Side-chain choices for a nanobody against a RovC-like domain

The target is the T6SS transcription factor RovC-like DNA binding domain-containing protein from Hyphomicrobiales, possibly a single domain of it: MNGSTGTDGTQSSTLRDEVPWSESLTSYDRQHFKIYLRILDACADNASEEEMAHRILGIDPSIEPVRAKKALRSHIDRANWMVTTGYKELFAG

The starting binder is a nanobody (VHH) of 116 residues: QLQLVESGGGLVQAGGSLRLSCTASGSSALMGWFRQGPGKEREFVAVIFWVLGRTYYVDSVKGRFTISRDNAKNTLYLQMNSLKSEDTAVYYCAAISGDSVEVAYWGKGTRVTVSS

Here is the predicted structure of the unmutated complex.
Amino acid sequence: MNGSTGTDGTQSSTLRDEVPWSESLTSYDRQHFKIYLRILDACADNASEEEMAHRILGIDPSIEPVRAKKALRSHIDRANWMVTTGYKELFAG
Amino acid sequence: QLQLVESGGGLVQAGGSLRLSCTASGSSALMGWFRQGPGKEREFVAVIFWVLGRTYYVDSVKGRFTISRDNAKNTLYLQMNSLKSEDTAVYYCAAISGDSVEVAYWGKGTRVTVSS
């Protein structure tokens, strides 16, 4: 614990608990592409959801278990969309 | 800025094989191959998500081409087997940097010519 939960959970102030969802790439997707890949890599390594929420999203599951689980699921869902569909827009231009 | 250098192109008979290489100057999150044949627009060939290892191919090369990587060398490969005259093109390496996904980086290309 680092003195303020909000301070830790506001790294870059751009992380959200709920990923903005769209049929196209969003600015959030472009800013957090690495987060999506880290989540998927951790899933493939059988990391626990609690571990992923803490290490990758900066949400301490011992303090905010419901928030951690909800935010992680939201990011997992978007990450899966990114690697099956959304990645194509990254090469447009 | 990320730099990409392709190699391995050349002249090959139909039915033959070639392996293309692309060396990146730094780490990438996503790398792939595109190609542009005579009188055609550039088209997607294959992509690999660098850490995940997931790959996707255009249908016309499925079963014949294999994309792979060597993480230690920052090198992307395209193994092309059972080559057809339709595979004649300039092949371009492309990458999305892990630090920024606002722009794609492109190599200068390597020419592959498949003769009958």

The site is helical. The target offers a hydrophobic surface made of Phe33, Leu37, Leu40, Val83, Tyr87, Leu90 and Phe91, along with the charged residues Arg30, Lys34 and Asp41. Numbering runs sequentially along each chain and follows no antibody scheme.

All structures and binding outcomes here are computed, not measured. Each trial makes one mutation in the template, meaning the best binder so far, and is compared with it. A mutation is carried forward only if it improves on the template.

Trial 1. What would you expect if A94H were applied to the binder?

Prediction: Expect weaker binding. Binder Ala94 rests against target Phe91, and with histidine there the nanobody cannot be placed reliably on the target. A polar ring may simply not fit where a methyl group does.

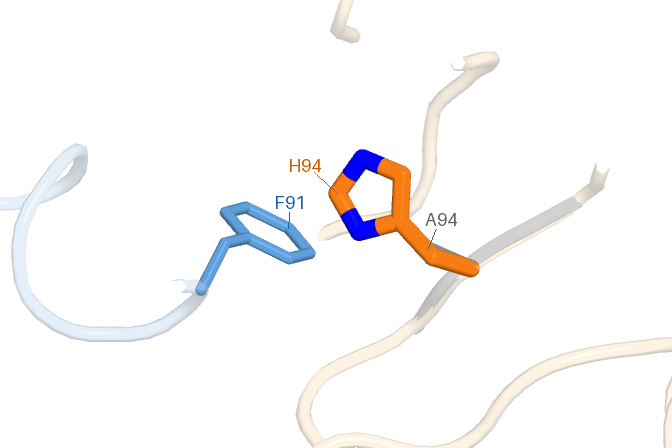
A94H laid onto the template's pose, with the old side chain gray, the new one orange and target Phe91 blue. The close-ups each come from a single predicted structure, whose polar contacts are dashed; the text follows the consensus of the predictions, so the two can differ.

Trial 2. What does F49L do to binding?

Prediction: It weakens binding. Binder Phe49 lies against target Leu37, Val83 and Tyr87, whereas the leucine variant has no dependable bound arrangement. Leucine is also hydrophobic, which suggests that the size or flat shape of the ring matters here.

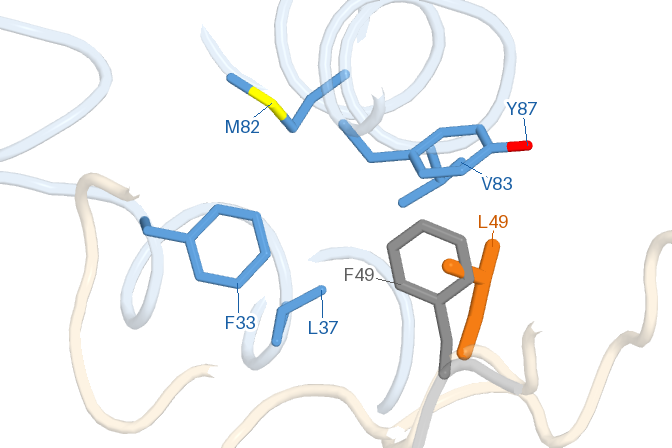
F49L laid onto the template's pose, with target Phe33, Leu37, Val83 and Tyr87.

Trial 3. Which verdict describes the binding consequence of F49H?

Prediction: Decline. Histidine keeps a flat ring where binder Phe49 meets target Leu37, Val83 and Tyr87, yet the variant's placement is uncertain. A smaller, more polar ring is probably a poor match for these largely nonpolar neighbours.

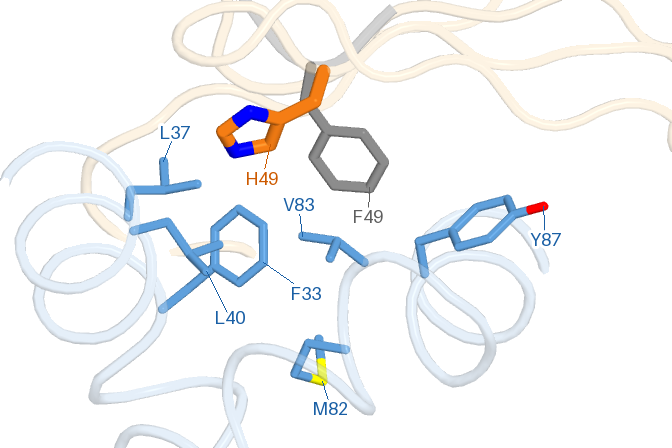
F49H among target Phe33, Leu37, Leu40, Met82, Val83 and Tyr87.

Trial 4. Does L30Y weaken or strengthen binding to the target?

Prediction: It weakens it. Binder Leu30 sits against the rings of target Tyr87 and Phe91. No trustworthy complex emerges with tyrosine, whose extra length and hydroxyl may be hard to accommodate. Aromatic neighbours do not necessarily call for an aromatic partner.

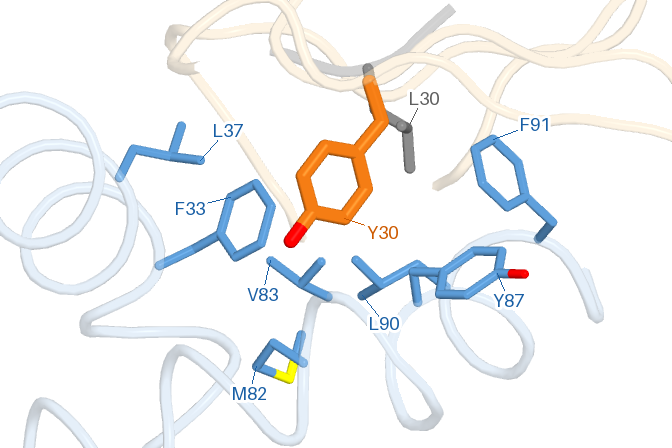
L30Y with target residues including Phe33, Tyr87, Leu90 and Phe91.

Trial 5. True or false: would G98R outperform the template in binding the target?

Prediction: False, the two roughly tie. Binder Gly98 only grazes target Lys34. Arginine also brushes target Leu37 and Asp41 but forms no salt bridge, while binder Leu52 loses its contact with Asp41. Such glancing contacts seem to add little, and glycine stays.

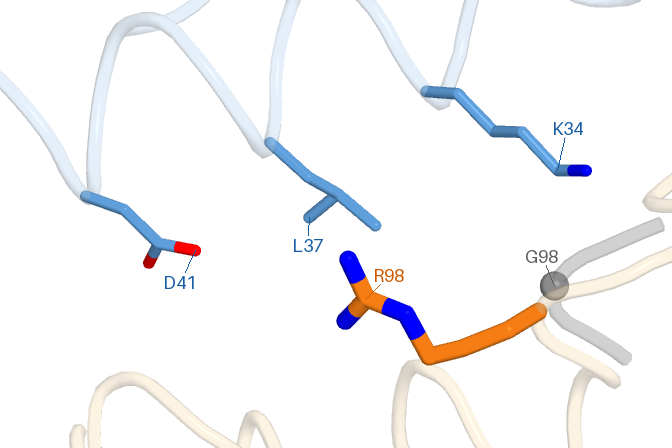
G98R with target Lys34, Leu37 and Asp41.

Trial 6. How would you characterise the effect of L52G on binding?

Prediction: Neutral, with binding about the same. Binder Leu52 leans on target Leu40 and Asp41, and glycine retains only a faint contact with Asp41. Removing the whole side chain costs little, so a visible contact need not be an important one. The template keeps leucine.

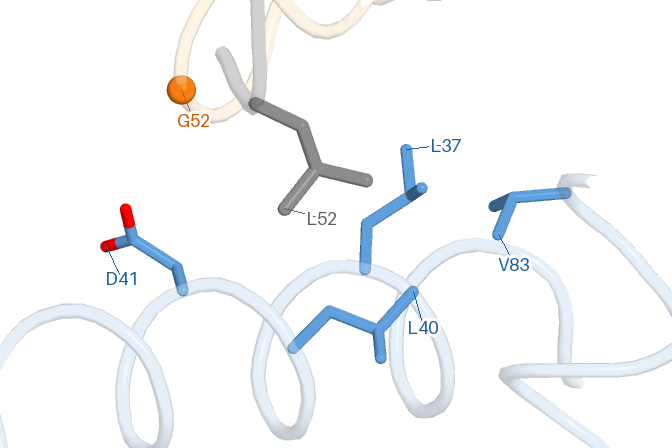
L52G with target Leu37, Leu40, Asp41 and Val83.

Trial 7. What would you expect from introducing I96L?

Prediction: Weaker binding is likely. Binder Ile96 fits against target Leu90 and Phe91, while the leucine variant settles into no convincing position. The two side chains are isomers, so the likely issue is shape: isoleucine branches next to the backbone, and leucine one carbon farther out.

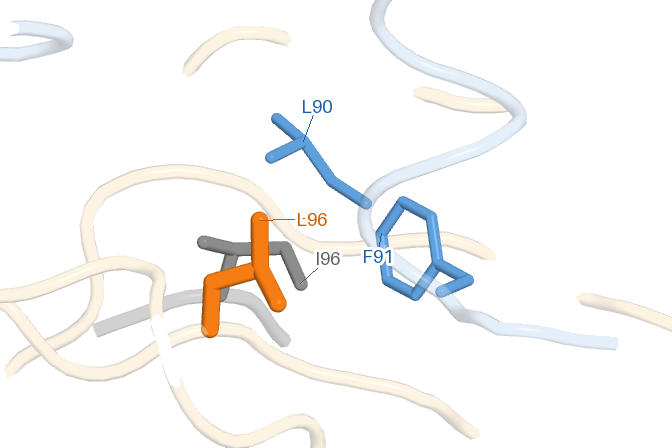
I96L beside target Leu90 and Phe91.

Trial 8. What does D99K do to binding?

Prediction: Nothing notable; binding holds steady. Binder Asp99 forms a salt bridge with target Lys34, and lysine in its place makes no lasting target contact. The bridge appears dispensable, perhaps because water satisfies these charges about as well. The template keeps aspartate.

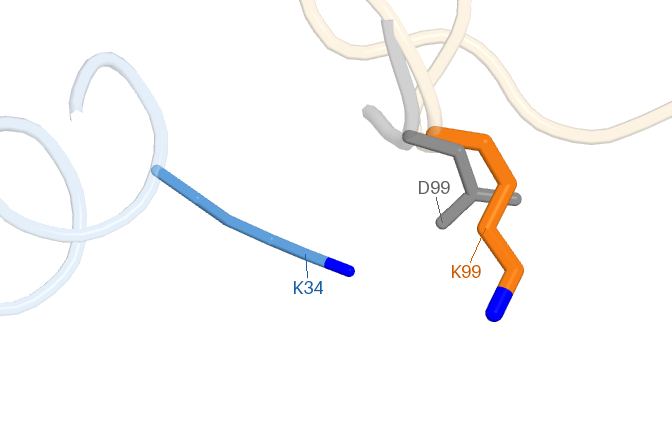
D99K with target Lys34.

Trial 9. What is the binding consequence of A29L?

Prediction: Improvement, and a large one. Binder Ala29 scarcely reaches target Phe33 and Leu37, whereas leucine makes firm contact with both. The longer side chain probably fills spare room and buries more hydrophobic surface. The gain comes despite the loss of a hydrogen bond between the backbone of binder Val101 and target Arg30. A29L joins the template.

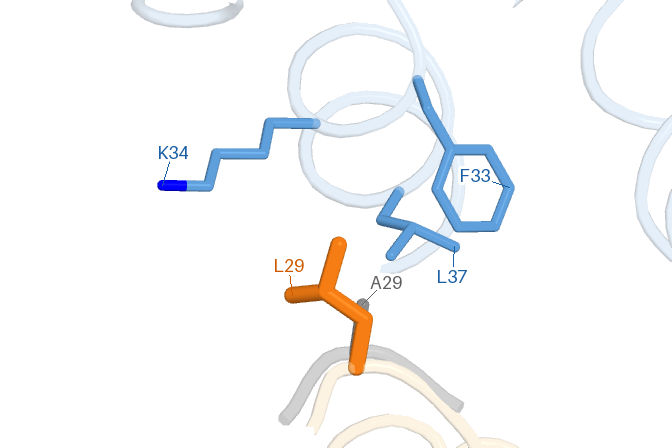
A29L with target Phe33, Lys34 and Leu37.

Trial 10. Does A104F weaken or strengthen binding?

Prediction: It weakens it greatly. Binder Ala104 touches target Phe91, and the phenylalanine variant cannot be positioned with any certainty. As at binder position 94, a ring replaces an alanine next to Phe91, so crowding is a plausible cause.

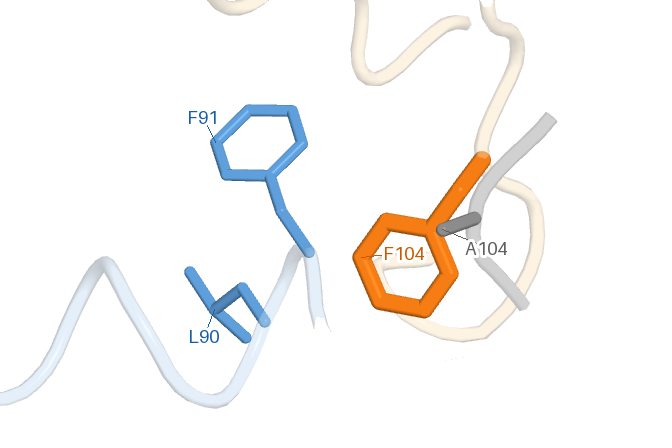
A104F beside target Leu90 and Phe91.

Trial 11. True or false: would F49I bind better than the template?

Prediction: False, it falls far short. In this template, binder Phe49 contacts target Phe33, Leu37, Val83 and Tyr87. Isoleucine keeps Leu37 and Val83 but loses the aromatic partners. Binder Tyr56 also loses its hydrogen bond to the target Val83 backbone and its contact with Tyr87. A short, branched side chain seems unable to span the patch.

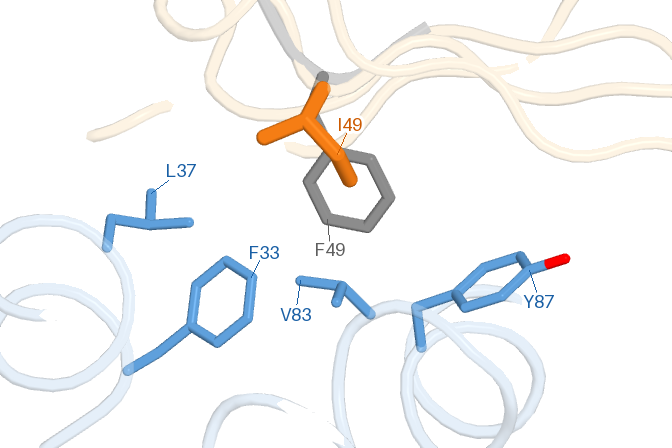
F49I among target Phe33, Leu37, Val83 and Tyr87.

Trial 12. How would you characterise the effect of V51L on binding?

Prediction: Favourable, as binding improves. Binder Val51 has no consistent target contact, and leucine only skims target Asp41. Elsewhere, binder Leu52 gains contact with target Leu37, and the binder Val101 backbone hydrogen-bonds to target Arg30 again. Contacts of binder Leu30 with target Phe33 and of binder Phe44 with target Lys88 drop away. The benefit may be indirect, since the new side chain's own contact hardly explains it. V51L joins A29L in the template.

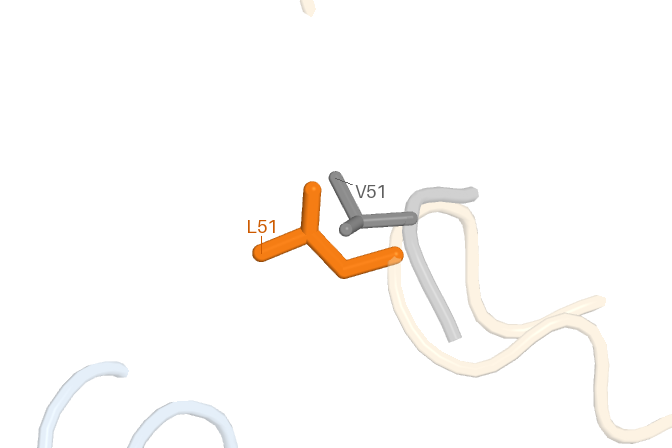
V51L on the binder, with no target residue near enough to be drawn.

Trial 13. What would you expect if the binder carried F49W?

Prediction: Expect binding to weaken. Tryptophan keeps the contacts of binder Phe49 with target Phe33, Leu37, Val83 and Tyr87, reaches Met82 and hydrogen-bonds to the Val83 backbone. However, binder Tyr56 loses its own bond to that backbone, binder Asp99 its salt bridge with target Lys34, and binder Val101 its backbone-to-backbone bond with target Arg30. The larger ring may gain local contact at the expense of the wider fit.

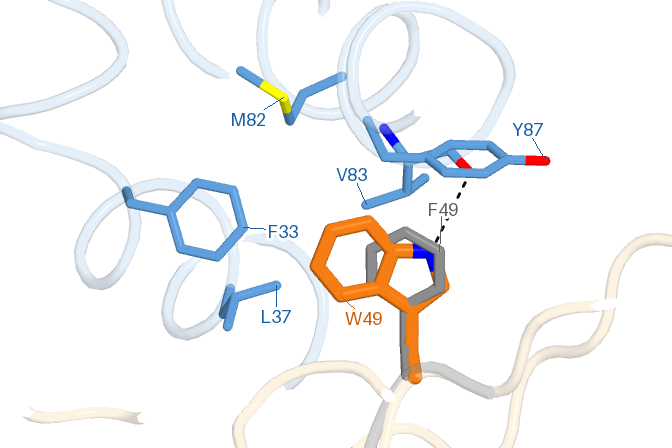
F49W among target Phe33, Leu37, Met82, Val83 and Tyr87.

Trial 14. What does Y56V do to binding?

Prediction: It strengthens binding. Binder Tyr56 lies against target Val83 and hydrogen-bonds to its backbone, while valine merely grazes target Tyr87. Binder Arg54 now bonds to that backbone instead, and binder Leu30 regains target Phe33, though the salt bridge from binder Asp99 to target Lys34 goes. The smaller side chain may let its neighbours settle more favourably. Y56V is carried forward with A29L and V51L.

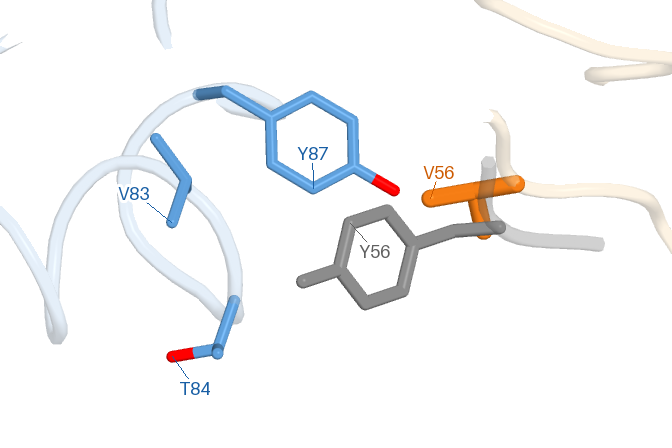
Y56V with target Val83, Thr84 and Tyr87.

Trial 15. Which verdict sums up the effect of V101I on binding?

Prediction: Decline. Binder Val101 contacts target Phe33 and Leu90, and its backbone hydrogen-bonds to target Arg30. Isoleucine keeps the hydrophobic contacts and the backbone-to-backbone bond, and now lies against Arg30, but loses the other hydrogen bond to it. The extra carbon may disturb the local geometry.

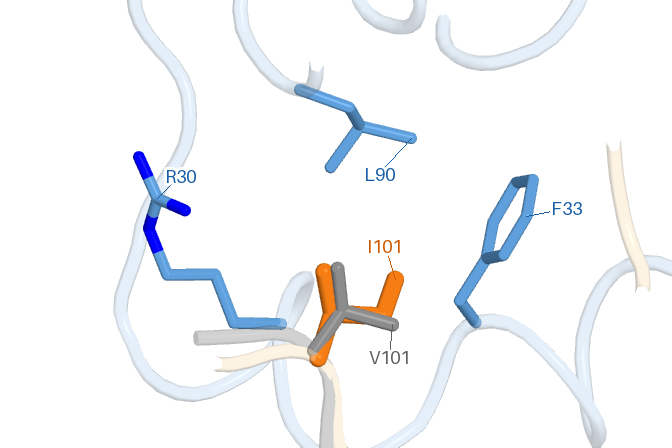
V101I with target Arg30, Phe33 and Leu90.

Trial 16. Does F49M weaken or strengthen binding to the target?

Prediction: It weakens it sharply. Binder Phe49 now touches target Phe33, Val83 and Tyr87, of which methionine retains only Val83. Binder Arg54 also stops nestling against Val83, and binder Ile96 loses target Phe33. A flexible hydrophobic chain apparently cannot stand in for the broad, rigid ring.

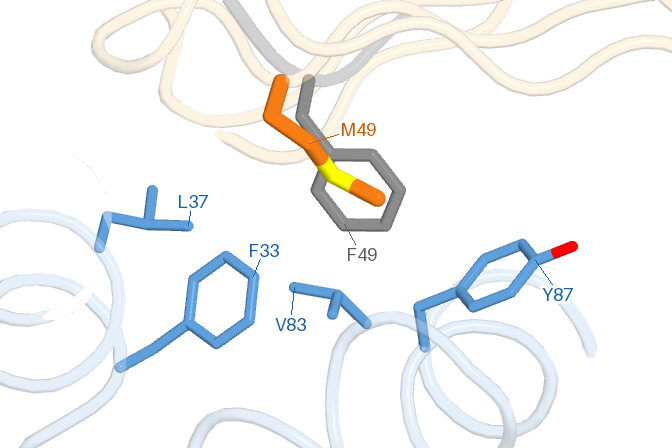
F49M among target Phe33, Leu37, Val83 and Tyr87.

Trial 17. True or false: would L29T outperform the template?

Prediction: False, it underperforms by a wide margin. Binder Leu29 rests on target Phe33, Lys34 and Leu37, and threonine holds on to Lys34 alone. Like alanine, this shorter residue fails to engage Phe33 and Leu37 properly, which supports the idea that position 29 needs hydrophobic reach.

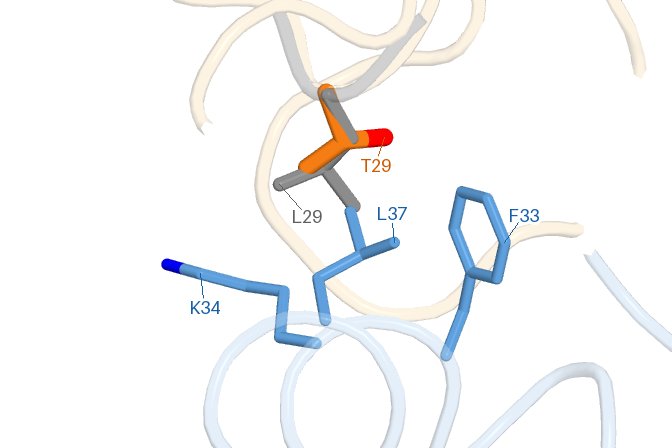
L29T with target Phe33, Lys34 and Leu37.

Trial 18. What would you expect if I96L were applied to the current template?

Prediction: Expect weaker binding, as in trial 7. Binder Ile96 here meets target Phe33, Leu90 and Phe91, and leucine loses Phe33. New contacts of binder Val56 with target Tyr87 and binder Glu102 with target Arg30 do not compensate. The same result in two templates points to a preference for isoleucine's shape.

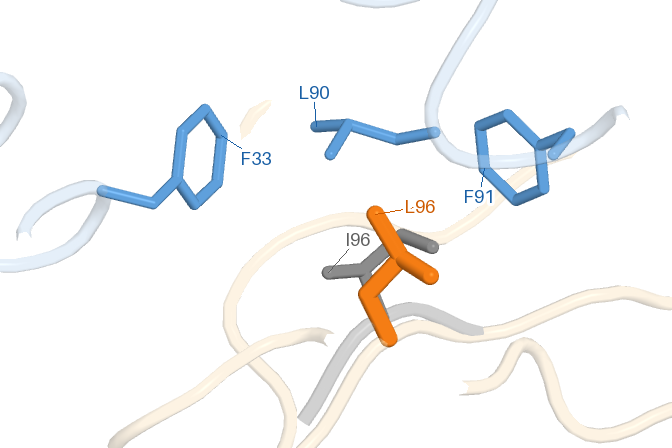
I96L with target Phe33, Leu90 and Phe91.

The best design overall carries A29L, V51L and Y56V. It is predicted to bind far better than the starting binder, and its interface is modelled with confidence. Its sequence is: QLQLVESGGGLVQAGGSLRLSCTASGSSLLMGWFRQGPGKEREFVAVIFWLLGRTVYVDSVKGRFTISRDNAKNTLYLQMNSLKSEDTAVYYCAAISGDSVEVAYWGKGTRVTVSS

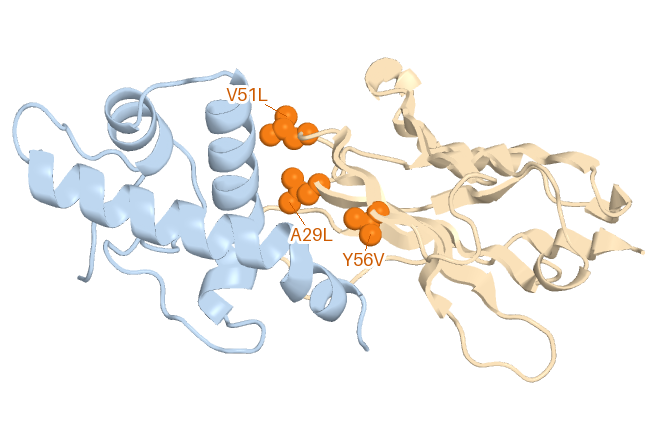
The whole final complex, with the target pale blue, the binder pale orange and the side chains of A29L, V51L and Y56V as orange spheres.

The predictions favour a binder that covers this target's hydrophobic surface with closely fitted side chains. Binder position 29 does best with leucine, which reaches target Phe33 and Leu37 where alanine and threonine fall short. Position 49 wants phenylalanine against target Phe33, Val83 and Tyr87, with leucine, isoleucine, methionine, histidine and tryptophan all faring worse. Isoleucine is preferred to leucine at binder position 96, and valine to isoleucine at 101, where the backbone bonds to target Arg30.

At the margins, the predictions favour leucine at binder position 51 and valine at 56, apparently through their effects on other residues. They are largely indifferent to the mutations tried at binder positions 52, 98 and 99, even when a salt bridge is lost. They argue against adding bulky rings around target Phe91, where binder Leu30, Ala94 and Ala104 each outperform the larger replacement tried, and against assuming that one hydrophobic side chain can substitute for another.